# A nanobody against the helices and loops of L-fucose mutarotase

How does a binder cover greasy side chains while also satisfying the polar groups between them? The site on L-fucose mutarotase from Chloroflexota posed this problem: its helices mixed hydrophobic and charged residues, and its loops offered tryptophans alongside backbone in need of hydrogen bond partners.

Target sequence: MRTYGLVINLNDDPKVISEYKKFHKSVWPKVKSDIIDSGITQMKIFIFEATLFMYLEASEDFDFSLLANASKETKEWNKLMSILQVPVSSVKPGEWWHQLEKVYDLKW

Starting nanobody: EVQLVESGGGLVQTGDSLRLSCAASGSDVNDYVMAWFRQAPGKQRELVARVDDDGNADYADFAKVRFTISRDTAKQTVYLQMSSLRPEDTAVYYCAVAEWFLGYWGQGTQVTVSS

In silico complex, binder last:
Amino acid sequence: MRTYGLVINLNDDPKVISEYKKFHKSVWPKVKSDIIDSGITQMKIFIFEATLFMYLEASEDFDFSLLANASKETKEWNKLMSILQVPVSSVKPGEWWHQLEKVYDLKW
Amino acid sequence: EVQLVESGGGLVQTGDSLRLSCAASGSDVNDYVMAWFRQAPGKQRELVARVDDDGNADYADFAKVRFTISRDTAKQTVYLQMSSLRPEDTAVYYCAVAEWFLGYWGQGTQVTVSS
Repeated sequence: MRTYGLVINLNDDPKVISEYKKFHKSVWPKVKSDIIDSGITQMKIFIFEATLFMYLEASEDFDFSLLANASKETKEWNKLMSILQVPVSSVKPGEWWHQLEKVYDLKW
Repeated sequence: EVQLVESGGGLVQTGDSLRLSCAASGSDVNDYVMAWFRQAPGKQRELVARVDDDGNADYADFAKVRFTISRDTAKQTVYLQMSSLRPEDTAVYYCAVAEWFLGYWGQGTQVTVSS
């Protein structure tokens, strides 16, 4: 089981934050199935002010490149999300959400 | 696979204008949000502007008055028109497209504004 932490910002606008939350109250069924079919087994998104933190669990053979070639529905969802999102200022080449360094795992 | 190539950078004087171009190839990007970022020496990369597939634009505060983003869907190209340039606009300018958690970035084009 692989685990990941990722971070991105929203536009710091109460309307954008509210809209993001509204979208995630009823995520489109095809988007959910595409996430599961890619090998992601758990996805939790947390917010503090305008910053989003995502926790993922995925299968051992998961790689983020496996999310390429998403269905038409998922591509539309990603377009809507990218309008609301702003990458963190320390984003690296190849990233939209920034992957965080894991500094502790209880299983260690 | 999306490939992005920025062009149009150069050395200019304070108050000058420049138009940057970002040409996309390898995949059709007309349905994506495309963005410009910049990175000055010793600083982190920051958003400048972005434009969605309908042509709706969004700007960082420093860019709202002086910069205009636009796209040409027939050429798969995004532009950044920069006017009233200042020395603090000196940076490498990058074009980007988001896909899920991944971003496709160009190599960057240098803009240098002398006083």

Numbering runs sequentially along each chain rather than following an antibody scheme. All structures and outcomes here were computed, with each effect judged by how a predicted interface scored.

## CDR3, CDR2 and their neighbours

The first mutant, A98L, scored below the starting design. This CDR3 alanine had rested against target W96, and with leucine no reliable binding pose emerged. The larger side chain may have lacked room.

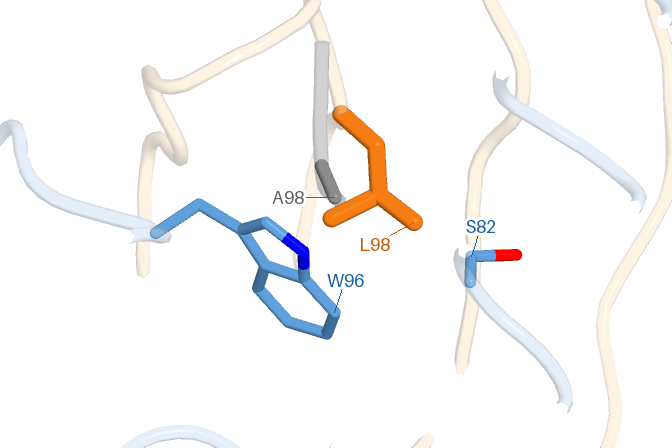
A98L near target S82 and W96, with the old side chain gray, the new one orange and target residues blue. Here and below, any dashes link polar atoms that lie close in one sampled model; the discussion ignores those that don't recur across predictions.

G103E fell far below the start. The CDR3 glycine had made a backbone-to-backbone hydrogen bond with target G94, whereas the mutant could not be placed with confidence. Glycine allows close approaches and unusual backbone angles, either of which glutamate could have prevented.

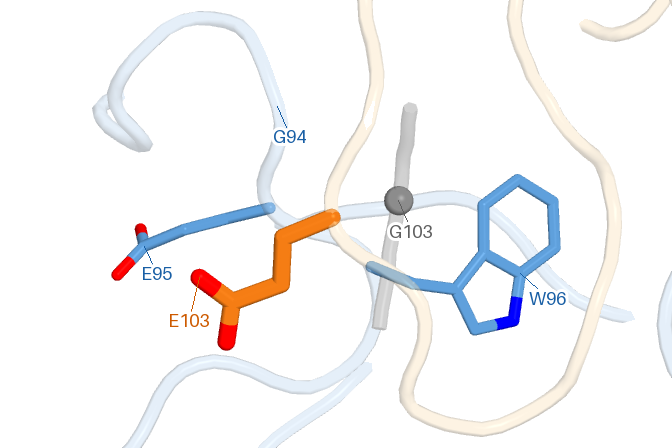
G103E beside target G94, E95 and W96.

D52G, in CDR2, scored about level with the start. The aspartate had only grazed target I83, and glycine made no lasting contact. Binder W100 also lost a hydrogen bond, and binder F101 its contact with target L6, at no evident net cost.

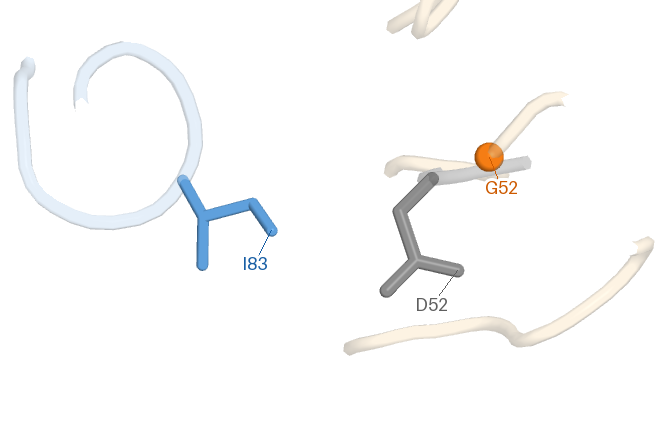
D52G near target I83.

The double mutant D58L/L102W also left the score essentially unchanged. In CDR2, L58 stayed peripheral, brushing target N11 and I83. In CDR3, tryptophan extended the leucine's packing on target F64 to L67 and A68. Binder R45, R50 and W100 lost hydrogen bonds, however, perhaps cancelling the added packing.

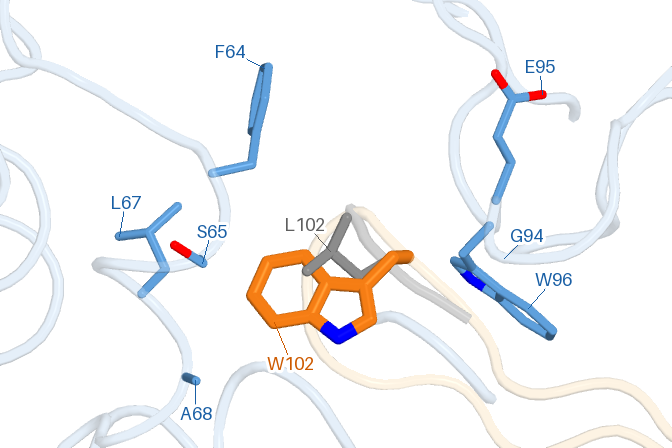
L102W with target F64, S65, L67, A68 and G94 to W96.

G103T landed far below the starting design. The glycine's bond to target G94 gave way to an uncertain pose. Threonine is small and uncharged, so glutamate's charge was probably not the whole problem earlier.

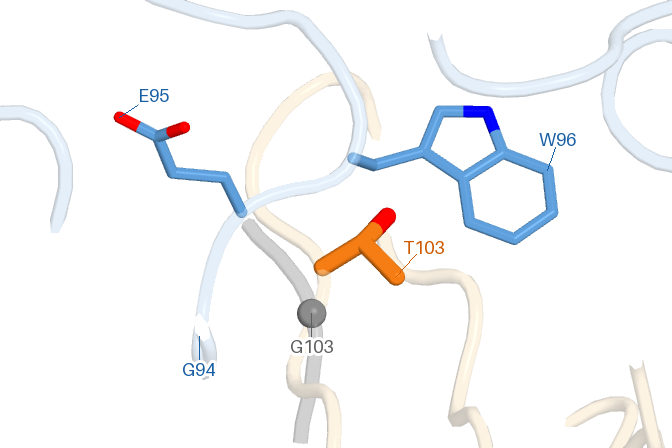
G103T beside target G94, E95 and W96.

G103L likewise scored far below the start, with no dependable pose. A hydrophobic side chain served no better next to target G94, suggesting that the position needed glycine's compactness or flexibility.

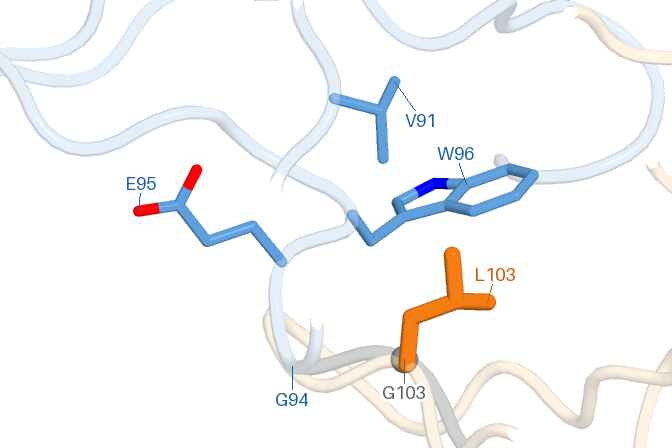
G103L with target V91, G94, E95 and W96.

D53V came in below the start. The CDR2 aspartate had lain against target K79 and formed a salt bridge with it. Valine cannot pair with a charge, which plausibly explains why the mutant's placement became uncertain.

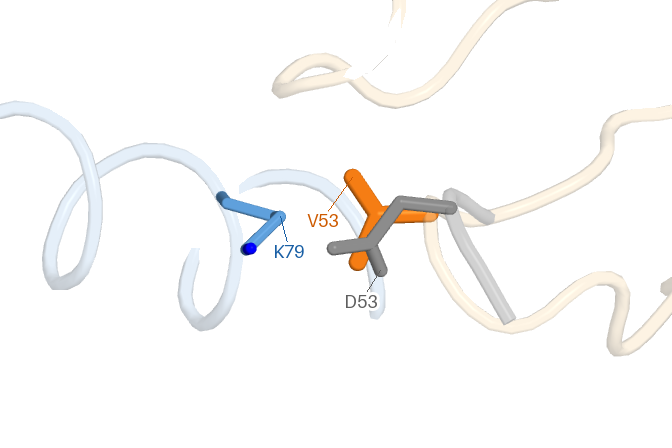
D53V near target K79, with the mutant laid onto the earlier design's pose.

D31N/G103H scored far below the start and yielded no trustworthy pose. In CDR1, D31 had only skimmed target K79, while G103 had bonded to target G94. The substitutions were not separated, although the earlier mutants made histidine the likelier cause.

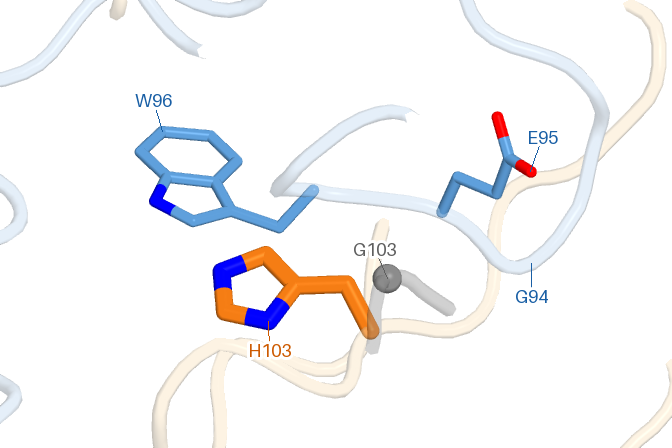
G103H beside target G94, E95 and W96.

With A98E, the score dropped below the start and the pose was again unresolved. Glutamate brought bulk and charge to the alanine's place against target W96. Since neutral leucine had also lost ground, size seemed the common problem.

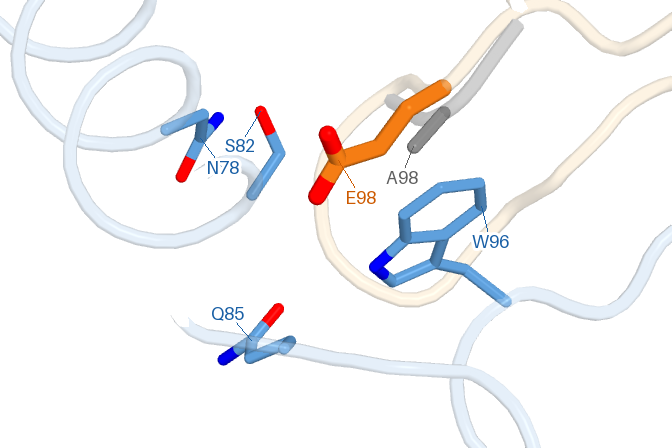
A98E with target N78, S82, Q85 and W96.

## The CDR3 tip and the CDR2 edge

W100G scored above the start and became the running best. The tryptophan had packed against target I35, L67, T74 and N78 and hydrogen-bonded to the L67 backbone. Glycine merely brushed target N78, W96 and W97.

Elsewhere, binder V33 gained packing on target K79, and binder R45 lost its backbone bond to target S89. Binder R50 traded bonds to target N11 and Q85 for one to the S82 backbone and packing on I83. The lost contacts do not explain the gain, but removing the bulky ring may have let the nanobody settle more comfortably.

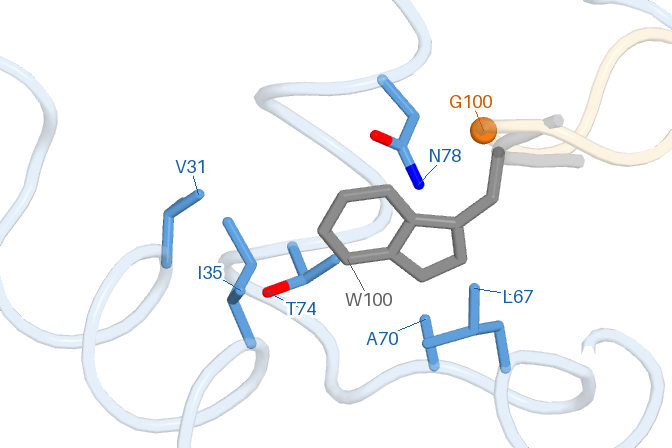
W100G with target V31, I35, L67, A70, T74 and N78.

D58Y, made on this new background, roughly tied the running best. Neither aspartate nor tyrosine kept a steady hold on the target, and the loss of binder R50's bond to the target S82 backbone made little apparent difference.

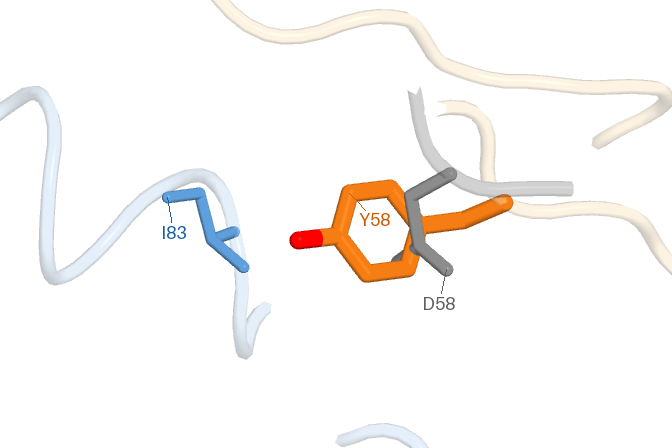
D58Y near target I83.

F101D/L102F scored far below the running best. Binder F101 had nestled among target M43, M54, F64, L67 and W97. Aspartate retained the backbone bonds to target W96 and W97 but packed only against W97. Next door, F102 kept the leucine's contact with target F64 and lost A68. Replacing an aromatic ring with a charge in such greasy surroundings was the probable cost, though neither substitution was tested alone.

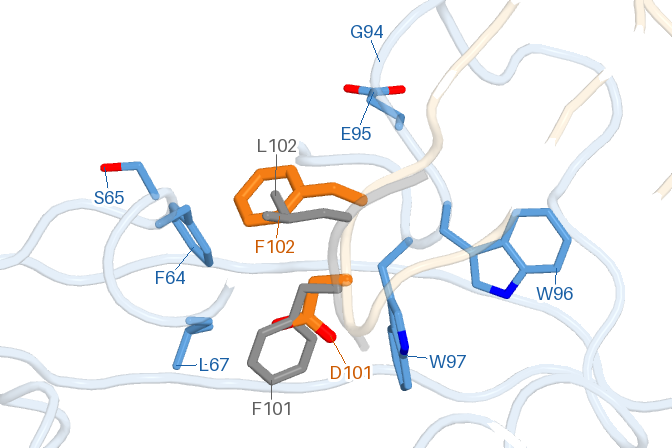
F101D/L102F with target F64, S65, L67 and G94 to W97.

D52Q/E99V rose above the running best and replaced it. Glutamine packed on target I83, where the aspartate had by then no stable contact. In CDR3, valine exchanged the glutamate's hydrogen bond to the target N69 backbone for packing on A68, although binder L102 lost touch with that alanine. Binder R50 recovered its bonds to target N11 and Q85, and binder R45 bonded to S89 again. Uncharged residues may have suited these nonpolar neighbours better, but the credit belonged to the pair.

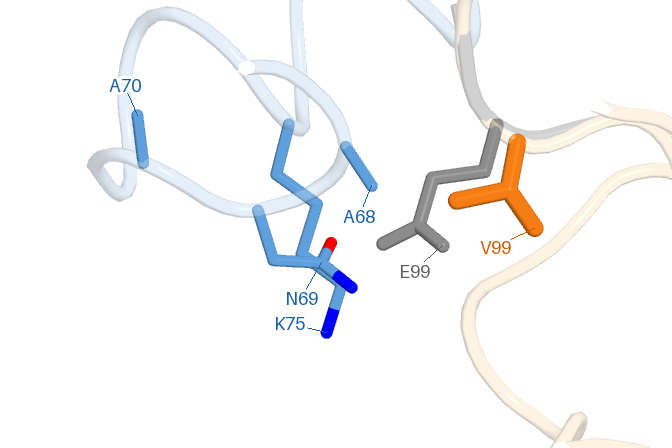
E99V with target A68, N69, A70 and K75.

## Around target W96

D58Y/A98I finished far below the new running best. Tyrosine now packed against and hydrogen-bonded to target N11, while isoleucine kept the alanine's contact with target W96. Binder R50 lost its own bond to N11, binder R45 lost its bond to S89, and binder D53 came close to the like charge of target E76. Together these changes suggested a less comfortable seating.

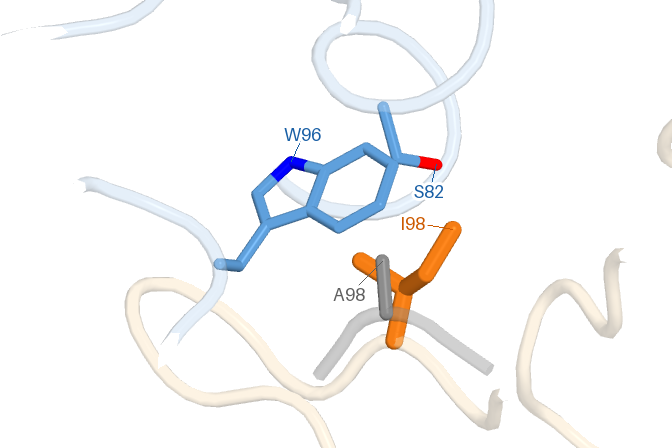
A98I, from the double mutant, near target S82 and W96.

G100Q/F101G also scored far below the running best. Glutamine reached further than glycine had, packing on target A68 and K75 and hydrogen-bonding to N78. G101, however, only grazed target W96 and W97, having lost the phenylalanine's hydrophobic packing and backbone bonds. Binder R45's bond to S89 went too. The vacated pocket probably outweighed the new contacts, though the pair left that unproven.

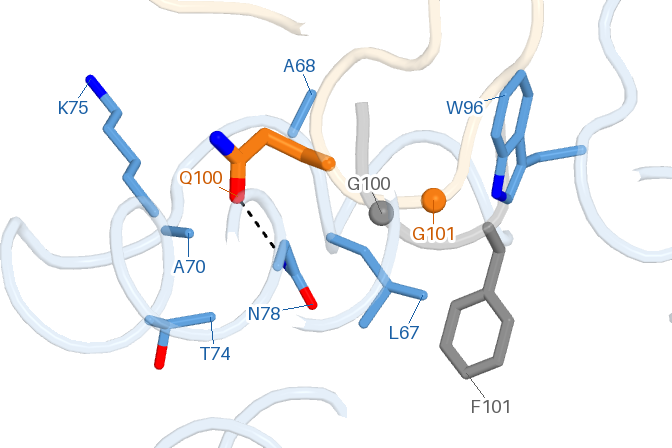
G100Q/F101G with target L67, A68, A70, T74, K75, N78 and W96.

A98I alone scored below the running best, by less than it had with D58Y. Isoleucine added target S82 to the alanine's contact with W96, yet binder R45 again lost its bond to S89. As with leucine and glutamate, extra bulk may have pushed the partners out of position.

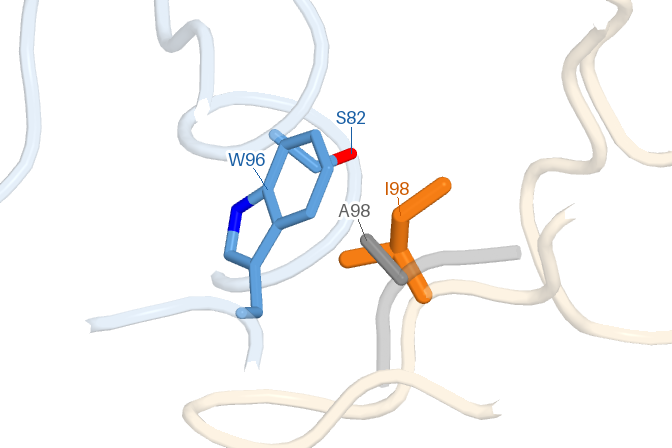
A98I alone near target S82 and W96.

## CDR2 and CDR1 along the K75 to L84 helix

R50Q placed below the running best. The CDR2 arginine had packed on target I83 and hydrogen-bonded to N11 and the backbones of I83 and Q85. Glutamine kept only the I83 backbone bond. It presumably lacked the reach and spread of hydrogen bond donors that suited arginine to this helix end.

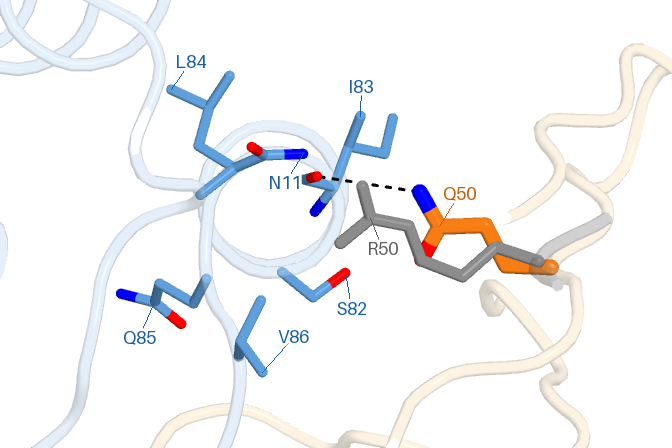
R50Q with target N11 and S82 to V86.

D31F scored above the running best and was kept. Where the CDR1 aspartate had made glancing contact with target K79, phenylalanine lay across K75, E76 and K79. These charged residues have hydrocarbon stems, which likely gave the ring a surface to rest on.

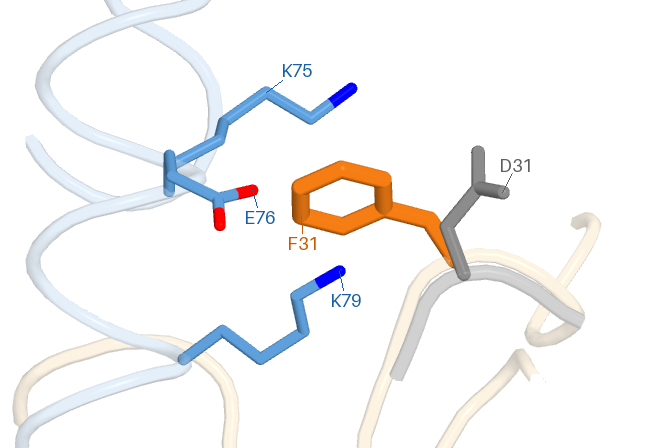
D31F with target K75, E76 and K79.

## What this target wants

The best design overall carried D31F/D52Q/E99V/W100G. It scored far above the start, and its interface was predicted with confidence.

Final nanobody: EVQLVESGGGLVQTGDSLRLSCAASGSDVNFYVMAWFRQAPGKQRELVARVQDDGNADYADFAKVRFTISRDTAKQTVYLQMSSLRPEDTAVYYCAVAVGFLGYWGQGTQVTVSS

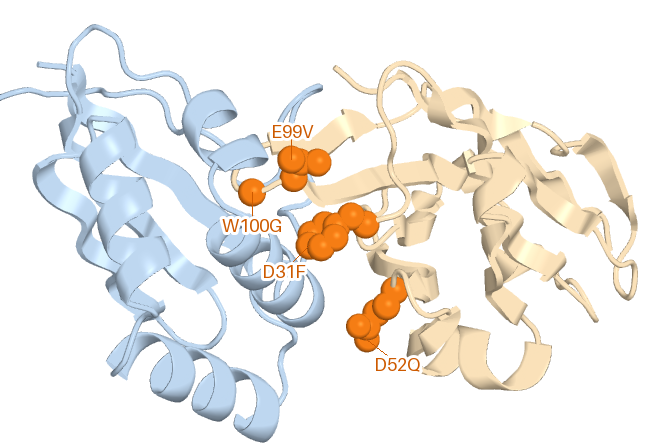
The final complex, with the target pale blue, the binder pale orange and side chains that differ from the start as orange spheres.

The predictions favored a CDR3 anchored by binder F101, its ring among target M54, F64, L67 and W97 and its backbone paired with W96 and W97. Around that anchor they preferred small residues: alanine at binder position 98, glycine at 103, and glycine over tryptophan at 100. The framework's F37 and W105, never varied, packed against target P87 and W96.

Along the helix, they favored arginine at binder position 50 for the backbone of target I83 and Q85, aspartate at 53 for target K79, and an aromatic ring at 31 for the stems of the charged residues. Binder Q52 and V99, against target I83 and A68, were favored as a pair, while position 58 showed no benefit from change.

For predicted binding, the things to avoid were bulk at binder position 98, any tested side chain at 103, removal of the charged residues at 50 and 53, and probably loss of the ring at 101. More contacts alone did not guarantee a better modelled fit.